# Antibody variants against a YopX domain-containing protein

The target is a YopX protein domain-containing protein from Bacteroidota.

Target sequence: MEIFTPRKLKFKAWNQEEKLLMRLNSIDCNRGELFKKNHILLQFTGMLDKQEEEIYEMDILLKGNVKYLVRWDEVNTGWCYSLASVPENYKPLLAKEAAEFIRLKSYFED

Starting antibody Fv, numbered sequentially along each chain: VH: QVQLQESGPGLVKPSQTLSLTCSFSGFSLSTDGLSVGWIRQPSGKGLEWLAYIRYDDDIYYNPSLKSRLTISKDTSKNQVSLKITSVTAADTAVYFCARFYLSYIDYWGQGTLVTVSS VL: DIQMTQSTSSLSASVGDRVTITCRASQRIDKTLAWYQQKPGKAVKLLIYYVDWLASGVPSRFSGSGSGTDYTLTISSLQQEDFATYFCQQKDKHRWTFGQGTKLEIK

The two are predicted to dock like this:
Amino acid sequence: MEIFTPRKLKFKAWNQEEKLLMRLNSIDCNRGELFKKNHILLQFTGMLDKQEEEIYEMDILLKGNVKYLVRWDEVNTGWCYSLASVPENYKPLLAKEAAEFIRLKSYFED
Amino acid sequence: QVQLQESGPGLVKPSQTLSLTCSFSGFSLSTDGLSVGWIRQPSGKGLEWLAYIRYDDDIYYNPSLKSRLTISKDTSKNQVSLKITSVTAADTAVYFCARFYLSYIDYWGQGTLVTVSS
Amino acid sequence: DIQMTQSTSSLSASVGDRVTITCRASQRIDKTLAWYQQKPGKAVKLLIYYVDWLASGVPSRFSGSGSGTDYTLTISSLQQEDFATYFCQQKDKHRWTFGQGTKLEIK
């Protein structure tokens, strides 16, 4: 029987001043709420794409000729994906499905 | 103004170790999705990827050359180095340092010629 | 292992011509395919990535297309500065492979 451990928590950040996606070496916390001044935090989903690249919150994924945005589903409490133009029409993002996508970029990148 | 600049010995004797250094500016290797690595081109031949070191510190080598390659970084100097052991005439080539982003290579150095000759 | 083949090693063309350069993969590949321009004494330049996305600062006369195993780079109206060697590249996981190149020469 394996010992159960908490899920891995990792972040990258969009630096709003420098307009760069950055791996963080430190993150601030106030009463349990995580933040980093002048940054938008983007959580690791725990999933890899078809090319074994890590998928983060707000990444743009490609399957076929269609681009999808990765978001957190507040209702069902999980990662999901949708067309950015039709965010209400989303599907759960599962690791099996994530491995069929290609990560293109973060939503914040040009 | 992203820049990458190779420096190397120009001439190396057979069986010695070839050492190359890439100095880069205009970006940090801590930026998500980025890697810095090496590609070579023998005279009149195609391009061959050698190795890269990723933003997440993972290192990957071309499997056909893996036993002879070592890539490393010095973050404080914005440098990435490559060593190739036991060189032969087949290692004579122009060596490029480049910035890799996910599945493409967006910036290349101008290249440095290394000749393996006695 | 995936091999990229550019069957034409050189092409001759005149300024104003429409030119197509082809690249074939040994098996179906993901859309992780890019095109580069190489001139002697100059840094290699990214033109196209993800098959058909134009890199920043690249003139709109350059375009890419393809799917499955067959991919093309098109220059709609050649300019004097476009005479160079062009090569394709694909990535499969952490393996990077290149085509042999196609040299575009003045006629």

All structures and binding outcomes here come from computational predictions, not measurements.

## 1. Light Lys93

The model suggests that changing light lysine 93 to threonine leaves affinity far below that of the starting design, which remains the reference. Lys93 hydrogen-bonds to the backbone of target Lys50 and rests against Glu52, while its own backbone bonds to Gln51. The mutant cannot be placed reliably; threonine may be too short to reach along this loop.

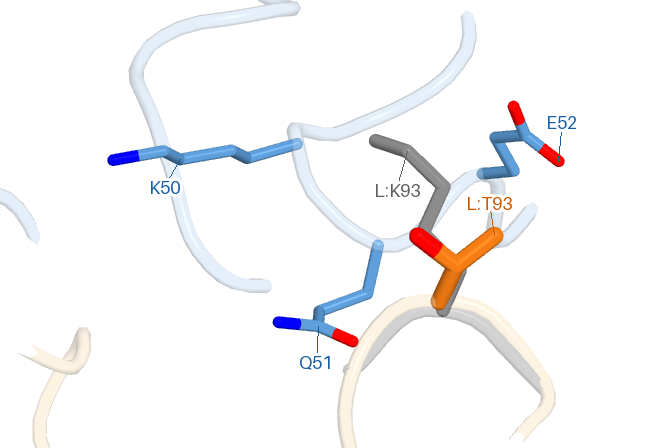
Light lysine 93 (gray) to threonine (orange), overlaid on the earlier pose, with target Lys50, Gln51 and Glu52 (blue). Each close-up shows one of several predicted models, with close polar atoms joined by dashes; the description keeps to bonds found in a majority of the models.

## 2. Heavy Thr31

With heavy threonine 31 changed to glutamine, predicted affinity is higher than the reference's. Threonine only grazes target Leu21 and Met22, whereas glutamine lies against Leu20 and Met22. Its longer side chain probably covers this hydrophobic strand better. This mutant becomes the reference.

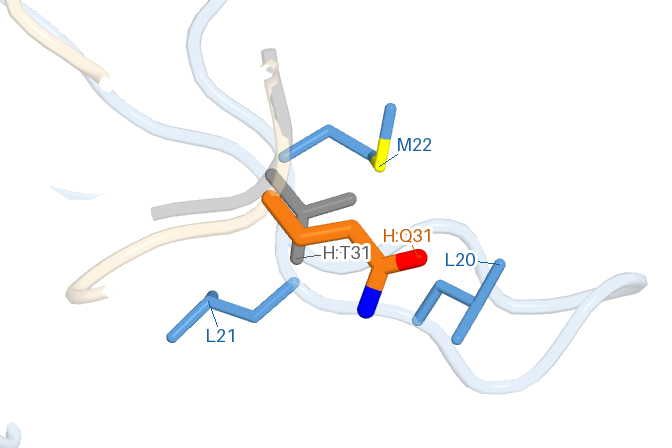
Heavy threonine 31 to glutamine, with target Leu20, Leu21 and Met22.

## 3. Heavy Tyr55

Heavy tyrosine 55 to leucine, placed in the reference, leaves predicted binding about where it was. A hydrogen bond to target Arg103 gives way to packing against Arg23, apparently an even trade. Tyrosine stays.

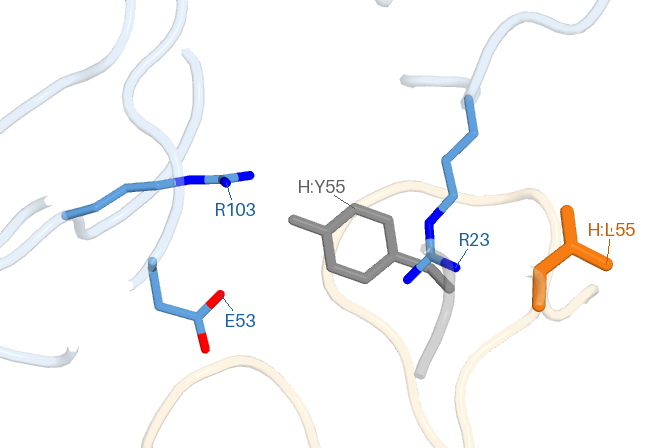
Heavy tyrosine 55 to leucine, with target Arg23, Glu53 and Arg103.

## 4. Heavy Leu102

The model suggests that heavy leucine 102 to serine lowers affinity sharply. Leucine sits against target Glu53 and Arg103, whose side chains offer nonpolar carbon despite their charged tips. Small, polar serine probably cannot replace that packing, and no dependable complex emerges.

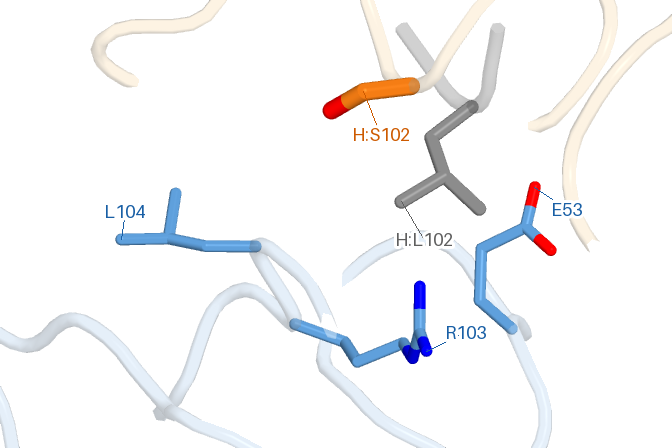
Heavy leucine 102 to serine, with target Glu53, Arg103 and Leu104.

## 5. Heavy Leu102

For heavy leucine 102 to proline, predicted affinity is far below the reference's. The mutant's placement is uncertain. Proline is nonpolar, but its ring may fall short of target Glu53 and Arg103 or distort the antibody's CDR-H3 loop.

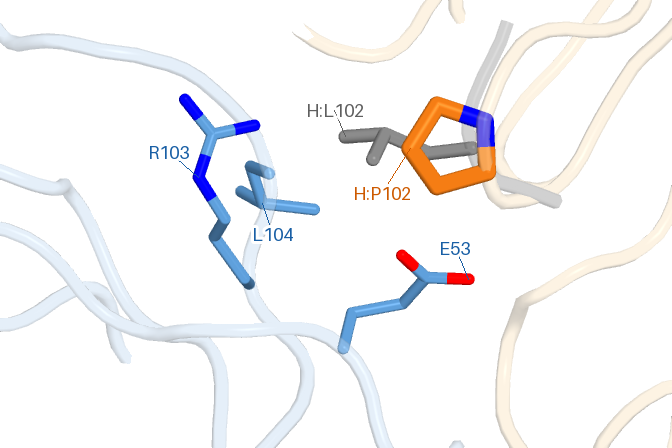
Heavy leucine 102 to proline, with target Glu53, Arg103 and Leu104.

## 6. Heavy Gln31

Heavy glutamine 31 to valine, made in the reference, shifts predicted binding unfavorably. Valine keeps contact with target Met22 but loses Leu20. Like threonine, it is short and branched near the backbone, which suggests that reach matters.

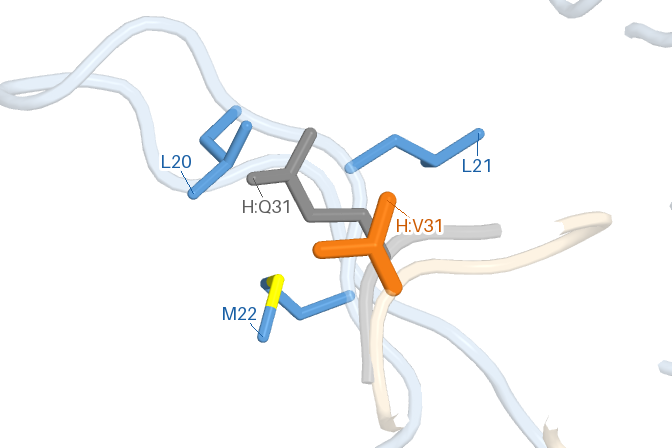
Heavy glutamine 31 to valine, with target Leu20, Leu21 and Met22.

## 7. Heavy Tyr55

The model suggests that heavy tyrosine 55 to histidine lowers affinity. Histidine gives up the hydrogen bond to target Arg103 and leans on Arg23. Leucine makes the same exchange without penalty, so the contacts do not explain this loss.

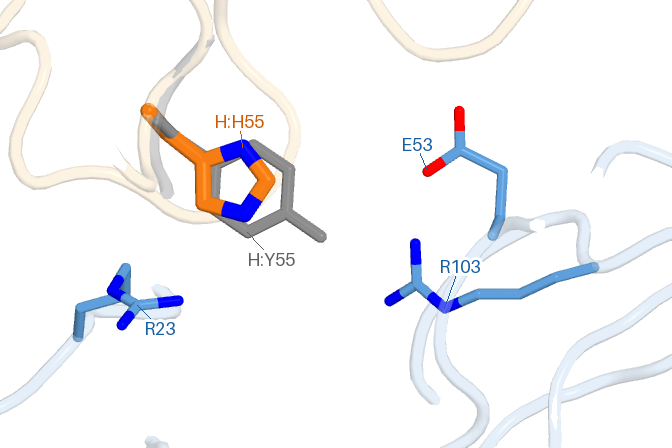
Heavy tyrosine 55 to histidine, with target Arg23, Glu53 and Arg103.

## 8. Heavy Ser103

With heavy serine 103 changed to arginine, computed affinity is much lower than the reference's. Serine only brushes target Gln51, and the mutant has no trustworthy bound arrangement. Arginine may crowd the site or be repelled by the target's own Arg103.

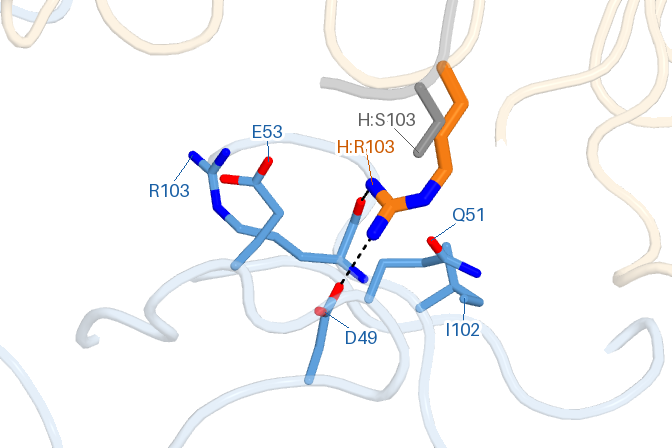
Heavy serine 103 to arginine, with target Asp49, Gln51, Glu53, Ile102 and Arg103.

## 9. Heavy Gln31

Heavy glutamine 31 to phenylalanine, placed in the reference, weakens predicted binding. Both side chains lie against target Leu20 and Met22, so the contacts leave the difference unexplained. Glutamine's flexibility or polar tip may suit this surface better.

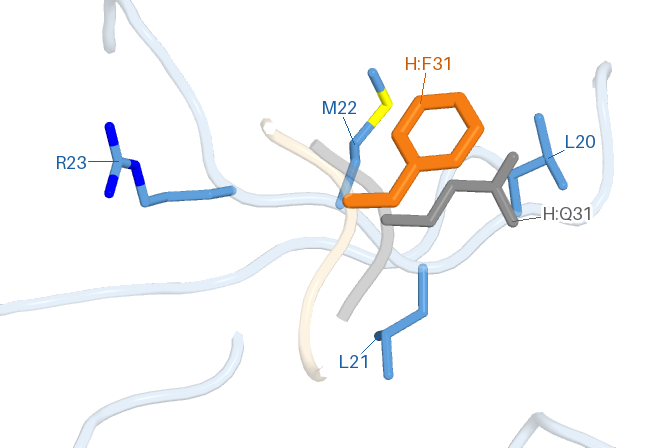
Heavy glutamine 31 to phenylalanine, with target Leu20 through Arg23.

## 10. Heavy Ser30 and Leu102

The model suggests that heavy serine 30 to leucine, together with heavy leucine 102 to aspartate, greatly reduces affinity. In the reference, Ser30 bonds backbone to backbone with target Arg23, and Leu102 meets target Glu53 and Arg103. The mutant yields no reliable complex, and this pair alone cannot show which change is responsible.

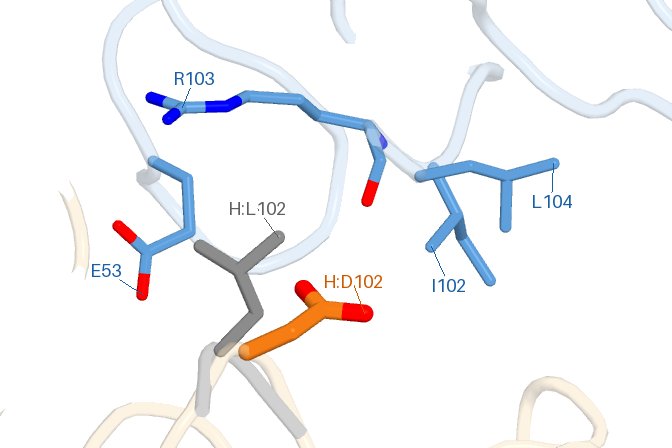
Heavy leucine 102 to aspartate, overlaid on the earlier pose, with target Glu53 and Arg103.

## 11. Light Asp30 and Lys93

For light aspartate 30 to asparagine plus light lysine 93 to leucine, predicted affinity falls far below the reference's. Asp30 forms a salt bridge with target Lys50, hydrogen-bonds to Gln51 and contacts Ile102; light Lys93 engages target Gln51 and Glu52. The mutant's position is unresolved. Removing both charges may spoil the match to this loop, but their effects cannot be separated.

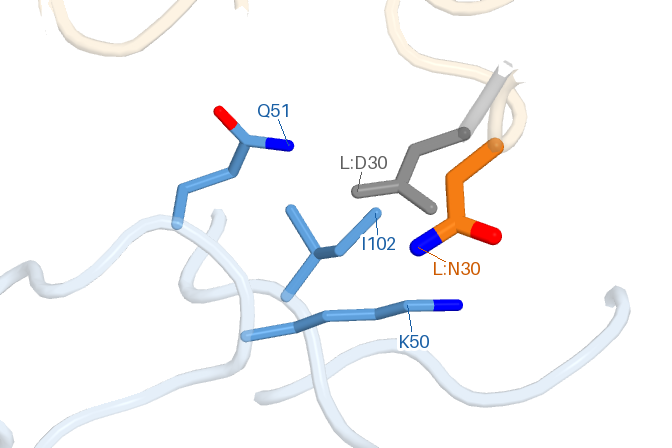
Light aspartate 30 to asparagine, overlaid on the earlier pose, with target Lys50, Gln51 and Ile102.

## 12. Heavy Leu102

Heavy leucine 102 to aspartate, placed alone in the reference, weakens predicted binding severely. No convincing complex forms, so this change could account for mutant 10. As with serine and proline, lost leucine packing is a likely cause, perhaps compounded here by repulsion from target Glu53.

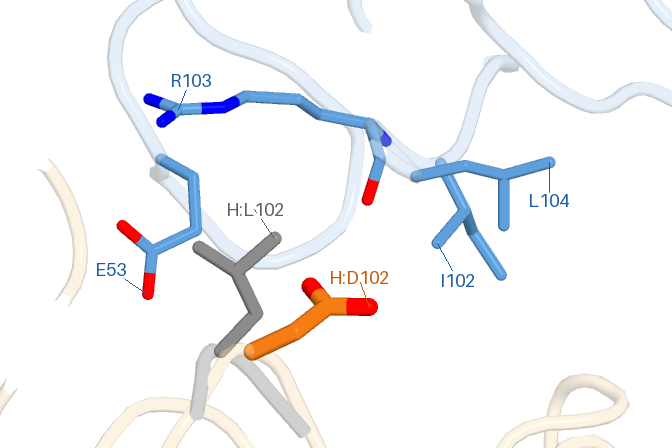
Heavy leucine 102 to aspartate, overlaid on the earlier pose, with target Glu53, Ile102, Arg103 and Leu104.

## 13. Heavy Gln31 and Tyr55

The model suggests that heavy glutamine 31 to phenylalanine with heavy tyrosine 55 to tryptophan lowers affinity. Phenylalanine still meets target Leu20 and Met22. Tryptophan loses the bond to target Arg103, instead touching Arg23 and bonding to it through the antibody backbone. Since phenylalanine is unfavorable alone, tryptophan's contribution is unclear.

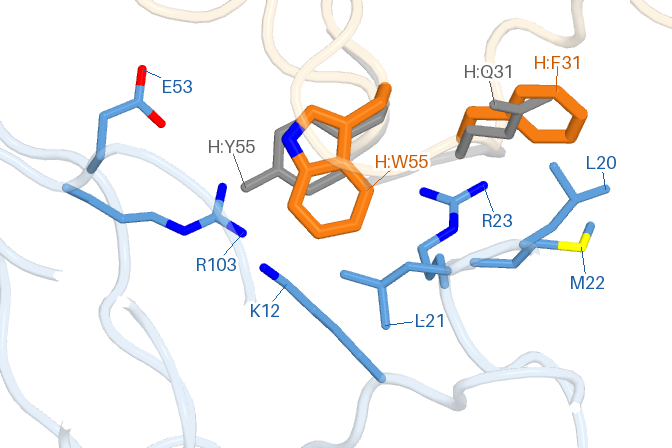
Heavy glutamine 31 to phenylalanine and tyrosine 55 to tryptophan, with target Leu20, Met22, Arg23 and Arg103.

## 14. Light Lys91

With light lysine 91 changed to arginine, predicted affinity exceeds the reference's. Arginine keeps the salt bridge to target Glu53, packs against that residue, and adds hydrogen bonding with target Gln51 involving each partner's backbone. Its broad guanidinium group probably offers more bonding options at the same charge. This mutant becomes the reference.

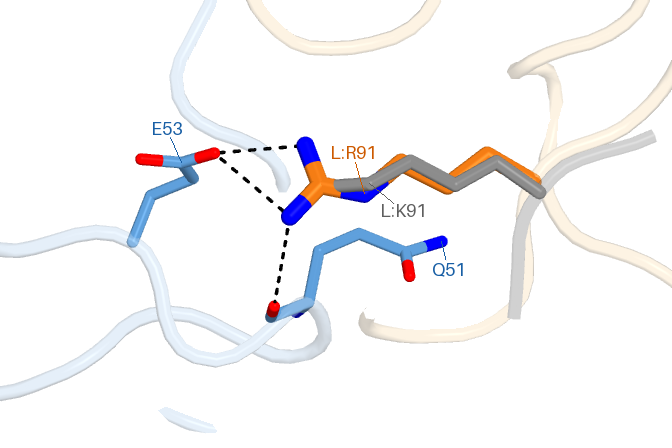
Light lysine 91 to arginine, with target Gln51 and Glu53.

## 15. Heavy Ser103 and light Thr32

Heavy serine 103 to asparagine and light threonine 32 to valine, placed together in the reference, shift predicted binding favorably. Asparagine skims target Gln51, Ile102 and Arg103, where serine brushes only Gln51. Valine exchanges threonine's packing against target Ile102 for glancing contact with Gln51 and Ile102.

Elsewhere, light Asp30 loses packing against target Lys50 and Ile102, and light Lys93 loses a salt bridge to target Glu52. These contacts do not explain the gain, and neither change can be credited alone. Both enter the reference.

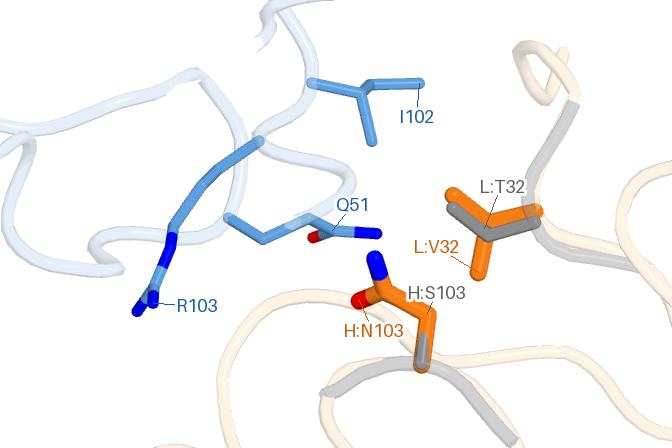
Light threonine 32 to valine and heavy serine 103 to asparagine, with target Gln51, Ile102 and Arg103.

## 16. Heavy Tyr55 and Asp57

The model suggests that heavy tyrosine 55 to aspartate with heavy aspartate 57 to glutamine lowers affinity. In this reference, target Arg23 hydrogen-bonds to the Tyr55 backbone and forms a salt bridge with Asp57. Afterwards, Asp55 scarcely reaches it and Gln57 makes no stable contact.

These losses seem to outweigh a new hydrogen bond from heavy Asn103 to target Gln51, a restored bridge from light Lys93 to target Glu52, and relief of the like-charge approach between heavy Lys73 and target Arg23.

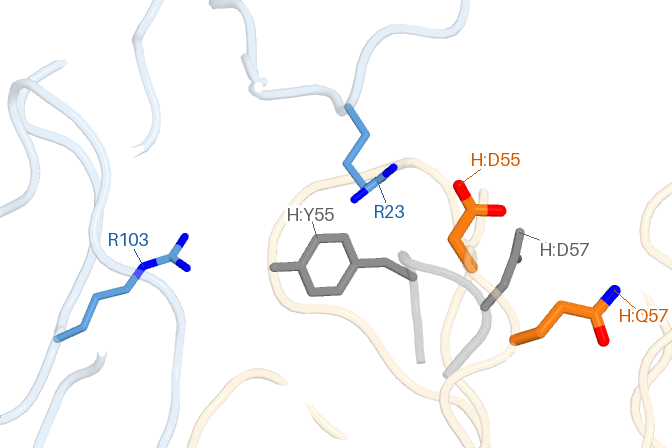
Heavy tyrosine 55 to aspartate and aspartate 57 to glutamine, with target Arg23 and Arg103.

## 17. Heavy Asp32

For heavy aspartate 32 to serine, predicted affinity is similar to the reference's. Salt bridges to target Lys12 and Arg103 disappear, but serine hydrogen-bonds to Lys12, still packs against Lys12 and Leu21, and keeps the backbone bond to Leu21. Removing a negative charge near target Glu109 may compensate, as may new packing by heavy Ser30 and Tyr55. Aspartate stays.

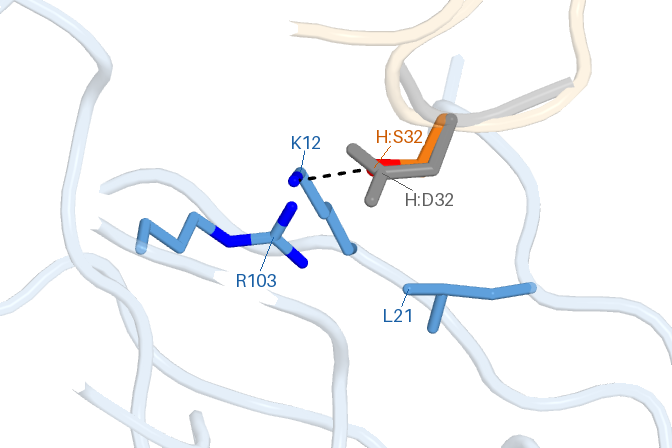
Heavy aspartate 32 to serine, with target Lys12, Leu21 and Arg103.

## 18. Heavy Ser30

Heavy serine 30 to arginine, placed in the reference, leaves predicted binding essentially unchanged. The backbone hydrogen bond with target Arg23 survives, presumably because it needs no particular side chain. Added packing against target Asn25 brings no clear benefit, and serine stays.

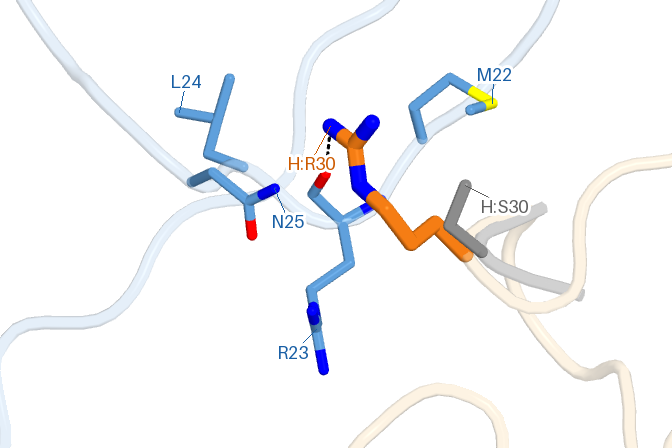
Heavy serine 30 to arginine, with target Met22 through Asn25.

## The final design and the target's preferences

The best design overall is mutant 15, predicted to bind far better than the start, with a confidently modelled interface. It carries heavy Gln31 and Asn103 and light Val32 and Arg91.

Final sequence: VH: QVQLQESGPGLVKPSQTLSLTCSFSGFSLSQDGLSVGWIRQPSGKGLEWLAYIRYDDDIYYNPSLKSRLTISKDTSKNQVSLKITSVTAADTAVYFCARFYLNYIDYWGQGTLVTVSS VL: DIQMTQSTSSLSASVGDRVTITCRASQRIDKVLAWYQQKPGKAVKLLIYYVDWLASGVPSRFSGSGSGTDYTLTISSLQQEDFATYFCQQRDKHRWTFGQGTKLEIK

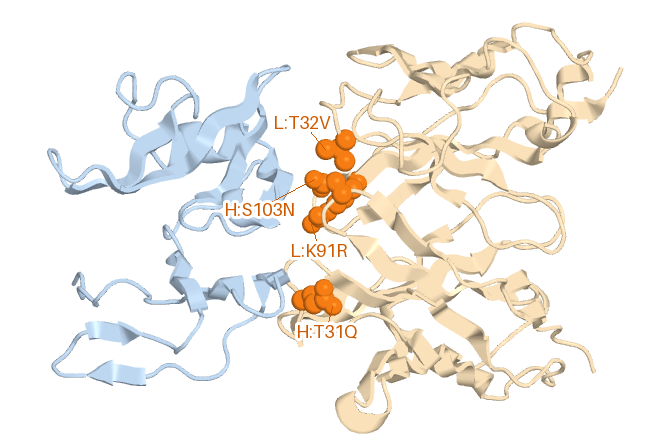
The final complex, with the target pale blue, the antibody pale orange and side chains that differ from the start as orange spheres.

On the heavy chain, the predictions favor leucine at 102 against target Glu53 and Arg103, and long, flexible glutamine at 31 over target Leu20 and Met22. They also favor keeping heavy Tyr55 and acidic Asp57 by target Arg23, although leucine is tolerated at 55. Heavy 30 and 32 bond through their backbones and allow some variation.

On the light chain, they favor charges that complement the target's Lys50 to Glu53 loop: arginine at 91, lysine at 93 and probably aspartate at 30. Light Val32 and heavy Asn103 are supported only as a pair. Aromatic light Tyr50 and Trp53 cover target Leu104, and light Lys31 meets target Leu62 and Asn65, but these positions are untested.

The predictions argue against short branched residues or phenylalanine at heavy 31 and histidine at heavy 55. They argue most strongly against serine, proline or aspartate at heavy 102, arginine at heavy 103 and threonine at light 93.